Designing a minibinder against a PKHD-type hydroxylase

A tryptophan near the end of the chain is the largest residue of this site on a PKHD-type hydroxylase from Hyphomicrobiales. The site is mostly helical, mixes leucines with charged side chains, and takes in a short strand. Nothing here was measured: both the structures and the outcomes were computed.

Target sequence: MYHLRNVIERHTLTAIVQALSDADWHDGRLTAGWQARQVKYNEQIAEGSDVHQQLSDLVGSALSSSSTFLALARPKSVLPFRFSRYSPGMEYGNHADDPVMSGIRTDLSITVFLSEPESYQGGELLIEHAAGVEKVKLPAGDAIVYPSSTLHRVEKVESGQRLVAVSWIRSLIRDHAAREILLDLDLARQGLFKQHGPSRDIDLLSKSLANLTRMWVDD

Starting binder, 94 residues: RYFDDDDDDDKDRAREGIARFILKLYKYFSKNKGKESKELRKLLFRVFLIFLKLMKKDGFSFDDLSERQKKAFKELRKFFKGDDDDEDLEELLR

In silico complex, binder last:
Amino acid sequence: MYHLRNVIERHTLTAIVQALSDADWHDGRLTAGWQARQVKYNEQIAEGSDVHQQLSDLVGSALSSSSTFLALARPKSVLPFRFSRYSPGMEYGNHADDPVMSGIRTDLSITVFLSEPESYQGGELLIEHAAGVEKVKLPAGDAIVYPSSTLHRVEKVESGQRLVAVSWIRSLIRDHAAREILLDLDLARQGLFKQHGPSRDIDLLSKSLANLTRMWVDD
Amino acid sequence: RYFDDDDDDDKDRAREGIARFILKLYKYFSKNKGKESKELRKLLFRVFLIFLKLMKKDGFSFDDLSERQKKAFKELRKFFKGDDDDEDLEELLR
């Protein structure tokens, strides 16, 4: 899983939160499949409304400008964002995300936090992986990216409100291990370039990284 | 997520990069045992050699690796044994 810092600028975040405070909120179960519906207890703004489109475009544009997001996700498609609110008593029980949404294979899930962690009690995102369970409660404007095949839940909110924007990414790279290798190579190459500037060896590394990417693309 | 107290922005990013790459390559080959093409394996090995070359210019030492990372490196060498660039790896390690 990957923590993205400050993916939403403060002014954009303020505008999003203000628009969400004025929006009409509906039962979040309306967008859940039959199994997830049994454990999903939250609210969402209506998808397809003008406000949803505008807010989804704002968050999507911020991601497209993040070089870190582009390197870690290598996105082919990012679905429109879903905006969710958890009030006291609300939660989302353990589940894995649907493998296909709107005809798009879901490779990665993203949660963009819109509430400050201090402004609500409970509501941690729990993500299961081979080494155990990670509890995630990030600053507003930060995001977490994790494999869509991963079991996860949102613990009950005890006070305040948990506001998030969520989406799913179809990556150019199907294999998660390959994506992790490409990310680390790209970050290391960037660090070496910062330290040494241009060189033949960095040119060869960049060429090899590009060719490795070509071999792993599953388009 | 920030992963441990020993990591910060002032640490040698390149040395940590090679250590992470060793572990992730080992994990990749362990999961995909025998499924990768010969062409993919050669390209991964060449990327690894170029990365090691750049890191040795900066004073990289295998003594800086954890025991887990050293074990992973030894297993990676088994995956690459007999490839055309095997002598290049041995020369870099000297």

The starting design could not be placed on the target with confidence. All changes were made in the binder, each round beginning from the best design so far.

Round 1 made Y2W+S37V+D58Q, and predicted binding worsened. The changes enlarged an aromatic residue in the binder's first strand, made a loop more hydrophobic and removed a charge from helix 2. Neither design had a reliable pose, so contacts could not explain the decline, and the starting design stayed.

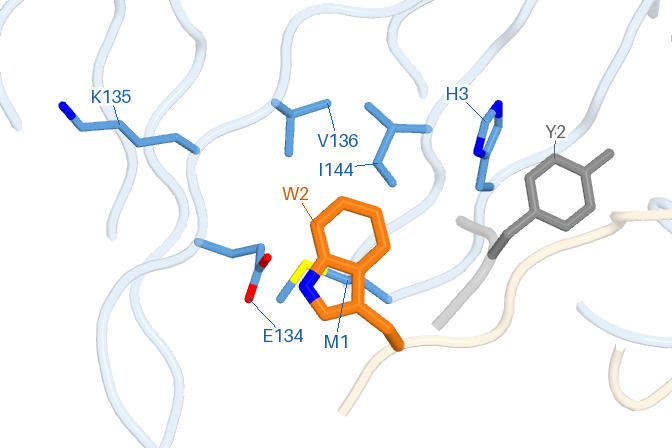
Y2W, with the old side chain gray, the new one orange, and target residues including Met1, His3 and Val136 blue. Only one of the repeated predictions is pictured each time, with dashes for its possible hydrogen bonds; only those that persist from model to model count as bonds in the text.

In round 2, the L40M+V47A+F51M variant was predicted to perform on par with the starting design. Helix 2 now had definable contacts: Met40 lay against target Met215 and Trp216, Ala47 against Leu185, and Met51 against Leu185, Leu192 and Leu205. These plausible hydrophobic pairings did not explain the lack of gain, and the changes were set aside.

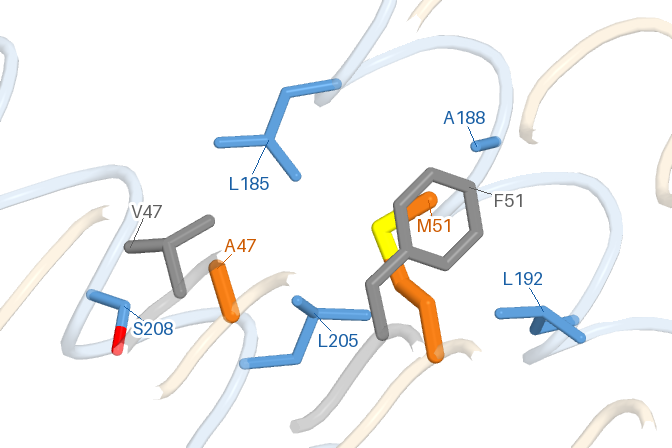
F51M and V47A with target Leu185, Ala188, Leu192 and Leu205.

For F3L+G17S+V47A, in round 3, predicted affinity was higher than the starting design's. Binder Leu3 settled among target Tyr2, Leu4, Thr68, Leu72 and Leu183, and formed a backbone hydrogen bond with His3, as paired strands do. In helix 1, Ser17 met target Ala188, while binder Ala47 had no consistent partner. Leucine may have suited the largely hydrophobic pocket, and replacing glycine may have steadied the helix, but neither effect was isolated. All three changes were carried forward.

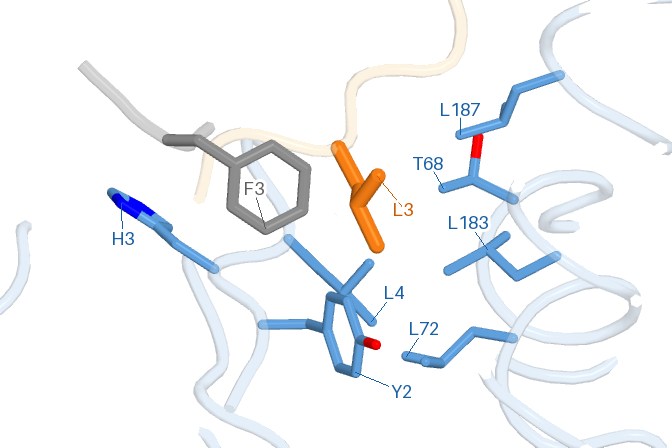
F3L among target Tyr2, His3, Leu4, Thr68 and Leu183.

Introducing K11H+F21N+L54I in round 4 sharply lowered predicted binding relative to the best design so far. Previously, Phe21 in helix 1 had covered target Ile181, Asp184 and Leu185, Leu54 in helix 2 had met target Leu192 and His196, and binder Lys11 had grazed Gln195. The variant had no dependable pose and was dropped. Putting a small polar amide over hydrophobic residues at position 21 was a likely contributor.

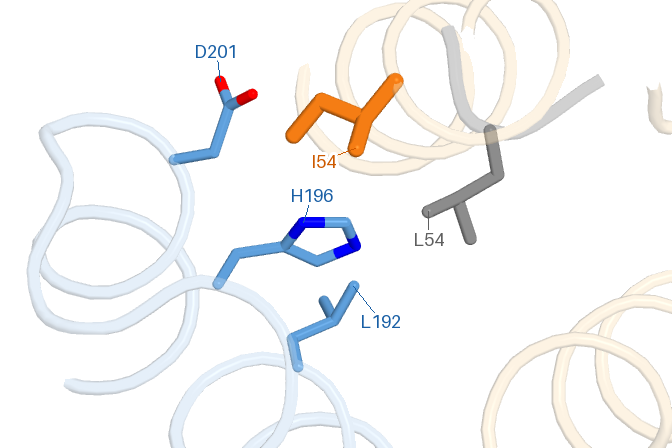
L54I beside target Leu192, His196 and Asp201.

The computed verdict on D9N+L25R, in round 5, was much weaker binding. Binder Asp9, in a loop, had made no lasting contact, whereas Leu25 in helix 1 had rested on target Ile181. A charged arginine probably suited that hydrophobic neighbour poorly, though the variant's placement was too uncertain to tell. Neither change was kept.

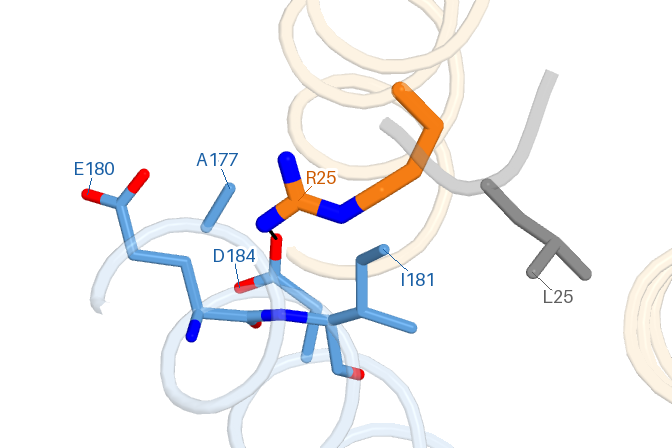
L25R with target Ala177, Glu180, Ile181 and Asp184.

In round 6, L3Q+K24E+E36L performed far worse in the prediction than the best design so far. Glutamine made the pocket residue at binder position 3 polar. Lys24 in helix 1 had formed salt bridges with target Glu180 and Asp184, which would be expected to repel a glutamate, and loop residue Glu36 had touched target Met215. Either of the first two changes could account for the loss of a clear pose, and the set was discarded.

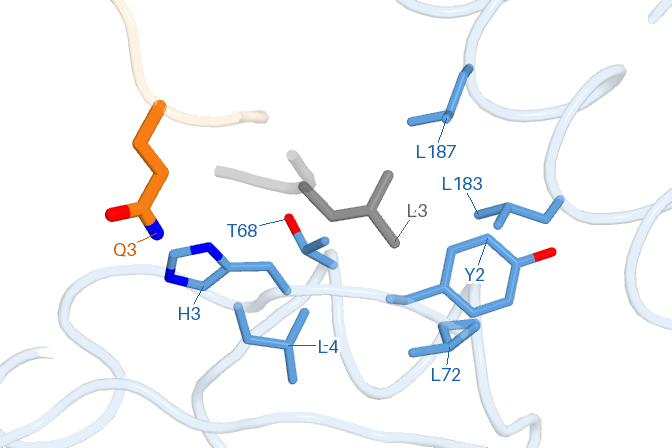
L3Q among target Tyr2, Leu4, Thr68 and Leu183.

With D8G+A14V+L40M, in round 7, expected affinity was higher. In helix 1, Ala14 had only brushed target Gln195, but the larger valine packed against Gly191 and Leu192. Binder Leu40 had scarcely reached target Leu212, whereas the longer, flexible methionine lay on Met215 and Trp216. Loop position 8 had no regular contact before or after. Elsewhere, binder Ser17 and Phe51 gained target Leu187 and Leu185, respectively. Fuller hydrophobic packing probably helped, although L40M had also been part of the neutral round 2. This became the best design so far.

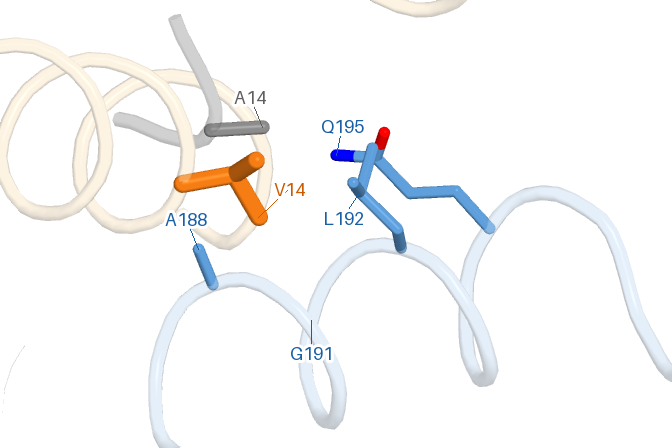
A14V beside target Ala188, Gly191, Leu192 and Gln195.

Introducing K24Y+A47K+K53L in round 8 greatly reduced modelled binding. The changes removed the salt bridges from binder Lys24 to target Asp184 and from Lys53, in helix 2, to target Asp201. They also put a long, charged side chain where binder Ala47 had sat close to target Leu185, Leu205 and Ser208. Lost charge pairing, a buried lysine or both may have been responsible. The variant lacked a reliable pose and was rejected.

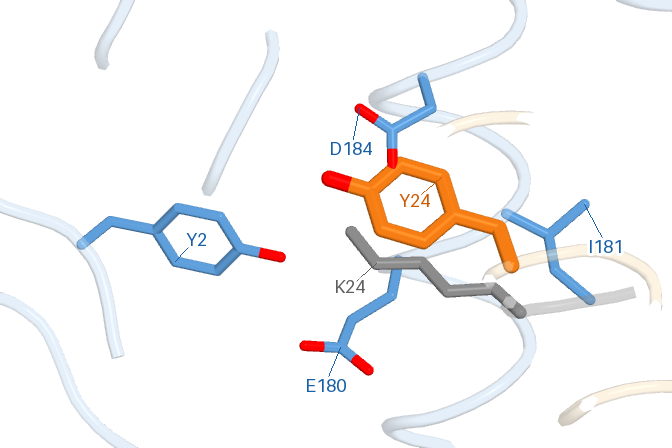
K24Y with target Tyr2, Glu180, Ile181 and Asp184.

Round 9 made L3F+F21N, and predicted binding worsened severely. Binder Leu3 had occupied the pocket by the target's strand, and Phe21 had covered target Ile181 and Leu185; afterwards, no placement was convincing. The echo of round 4 pointed to asparagine at 21, but the bulkier phenylalanine at 3 may also have fitted badly. Both were left behind.

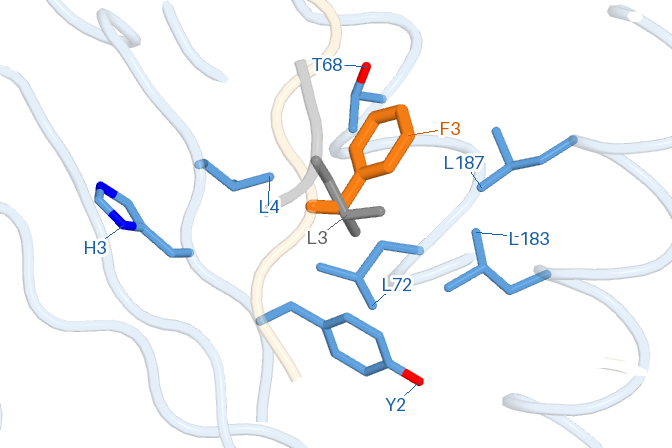
L3F among target Tyr2, Leu4, Thr68 and Leu72.

In round 10, R20Y+L54M was predicted to outperform the best design so far. Tyr20 in helix 1 lay against target Asp184, as the arginine had. Binder Met54 retained the contact with target Leu192 and also reached Asp201, perhaps because its unbranched chain extends farther. These modest differences did not show which change mattered, and both were kept.

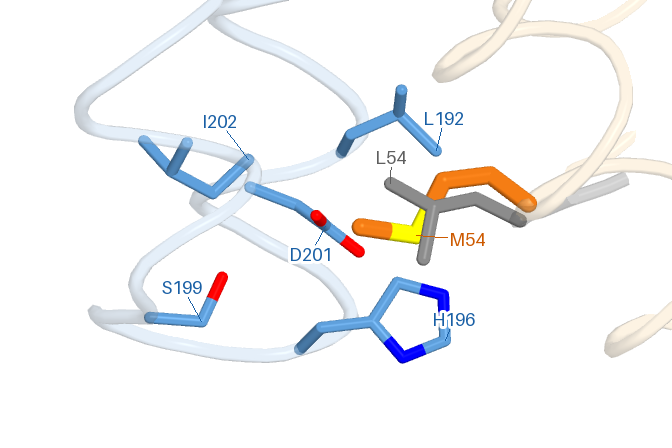
L54M with target Leu192, His196, Asp201 and Ile202.

For Y2T+L43D, in round 11, computed affinity was higher. Binder Thr2 preserved the packing against target His3 and Arg5 and added a hydrogen bond to His3. In helix 2, Asp43 retained leucine's contacts with target Ser208, Asn211 and Leu212, while adding side-chain hydrogen bonds to Ser208 and Asn211, polar partners suited to a carboxylate. Binder Asp5 also gained target Ser67 and Thr68, and Asp9 gained Lys194. Binder Asp4 lost a backbone hydrogen bond to Thr68, while Arg46 no longer sat close to the like charge of target Lys207. Better polar matching plausibly explained the gain, and the pair was carried forward.

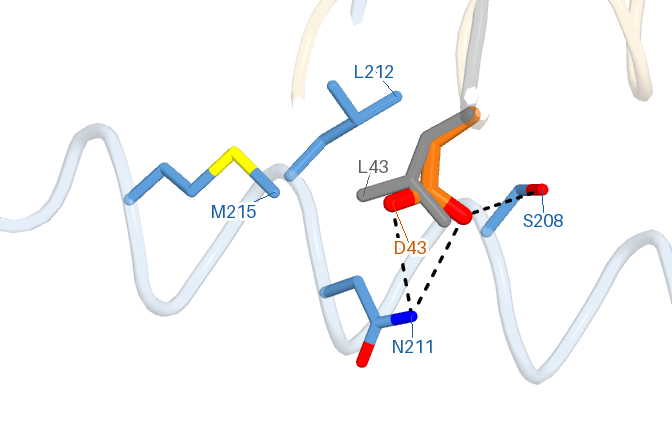
L43D beside target Ser208, Asn211, Leu212 and Met215.

Introducing I50V+M55L in round 12 left predicted binding about the same. In helix 2, the smaller Val50 reached the same target residues as isoleucine, Asp201, Leu204 and Leu205, while neither residue at 55 engaged the target consistently. Binder Arg46 again approached target Lys207. Preserved packing probably accounted for the tolerance, and the changes were not adopted.

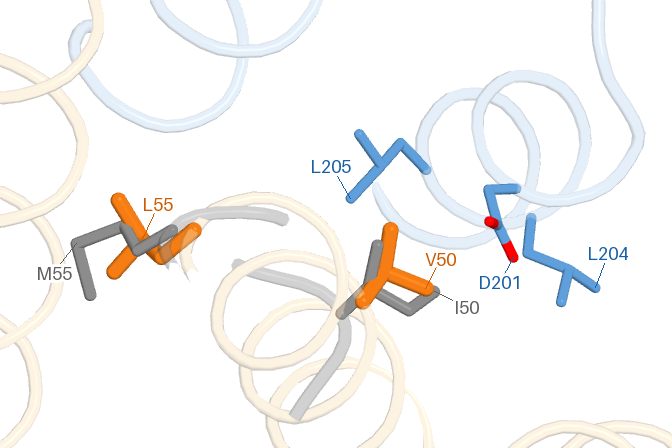
I50V and M55L with target Asp201, Leu204 and Leu205.

Round 13 made K31A+I50V+F51M, and modelled binding held steady. Position 31 in helix 1 had no stable contact either way, and Val50 again kept its partners. Binder Met51 retained target Leu185, Ala188 and Leu205 but lost Leu192, while Met54 picked up target Ile202. This patch seemed to accept more than one hydrophobic shape. The best design so far was unchanged.

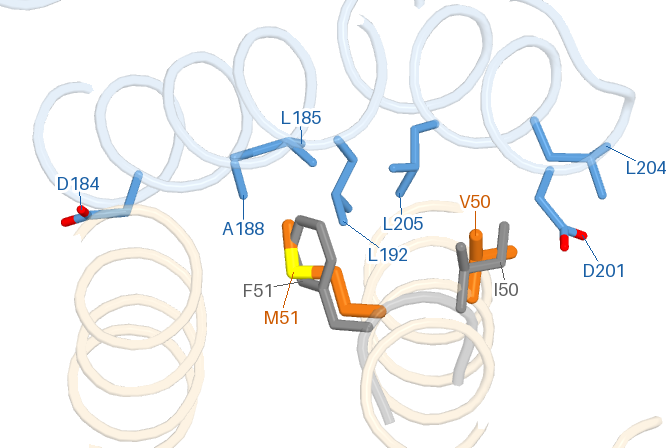
F51M and I50V with target Leu185, Ala188, Leu192, Leu204 and Leu205.

In round 14, L3E+F21I+S37Y was predicted to perform far worse than the best design so far. Glutamate brought a charge to where binder Leu3 had nestled among target Tyr2, Leu4, Thr68 and Leu183. Isoleucine replaced the ring over target Ile181 and Leu185, and tyrosine enlarged a loop residue that had skimmed target Met215. Burying a charge was a likely cost, but with no trustworthy pose the blame could not be divided. The set was dropped.

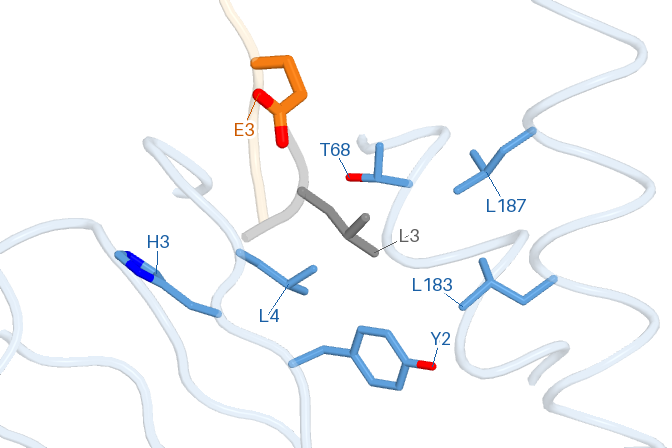
L3E among target Tyr2, Leu4, Thr68 and Leu183.

With K53R+F79I, in round 15, expected affinity was similar. Binder Arg53 kept the salt bridge to target Asp201 without lysine's packing, suggesting that charge mattered more than shape there. Position 79 in helix 3 had no persistent target contact in either form, and binder Lys24 gained packing against target Asp184. These changes were not retained.

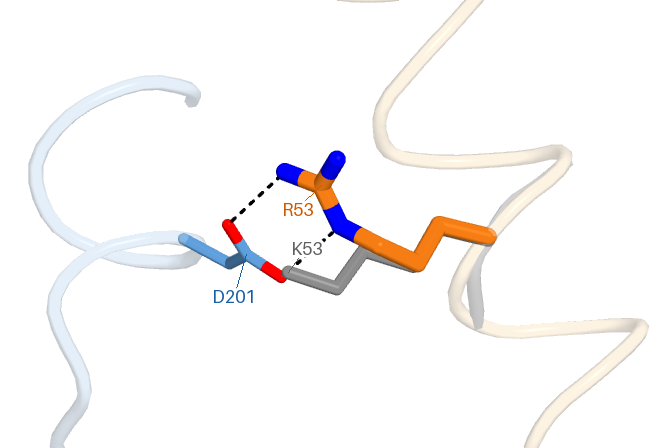
K53R beside target Asp201.

The best design overall came from round 11 and carried Y2T+F3L+D8G+A14V+G17S+R20Y+L40M+L43D+V47A+L54M. It was predicted to bind far better than the start, with a confidently modelled interface.

Final sequence: RTLDDDDGDDKDRVRESIAYFILKLYKYFSKNKGKESKEMRKDLFRAFLIFLKMMKKDGFSFDDLSERQKKAFKELRKFFKGDDDDEDLEELLR

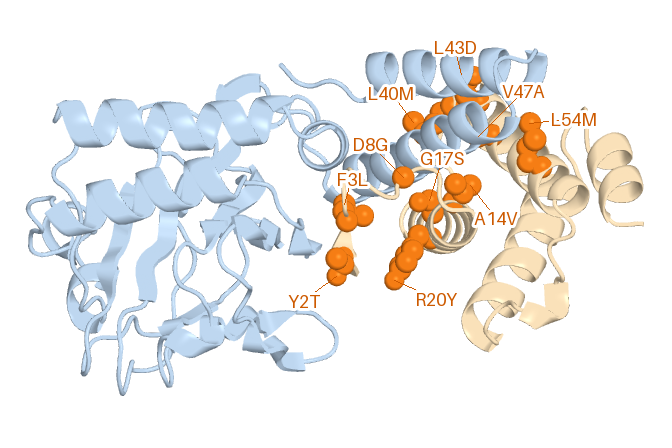
The final complex, with the target pale blue, the binder pale orange, and side chains that differ from the start as orange spheres.

The predictions favored a binder that paired a short strand with the target's strand and laid two helices across its helical face. Hydrophobic side chains carried much of the interface: binder Leu3 in the pocket by target Leu4 and Leu183, Val14 and Met54 on Leu192, Phe21 on Ile181 and Leu185, and Met40 on Met215 and Trp216. Binder Ile50 and Phe51 covered the patch around target Leu205, where valine and methionine, respectively, were tolerated.

Around that core, the predictions favored hydrogen bonds from binder Thr2 to target His3, from Asp5 to target Ser66, Ser67 and Thr68, and from Asp43 to target Ser208 and Asn211. They also favored positive charge at binder position 24, facing Glu180 and Asp184, and at 53, facing Asp201. The changes to avoid in the binder, each seen only in combination, were polar or aromatic replacements for Leu3, loss of the Phe21 ring, long positive side chains at 25 or 47, and removal of the charges at 24 and 53.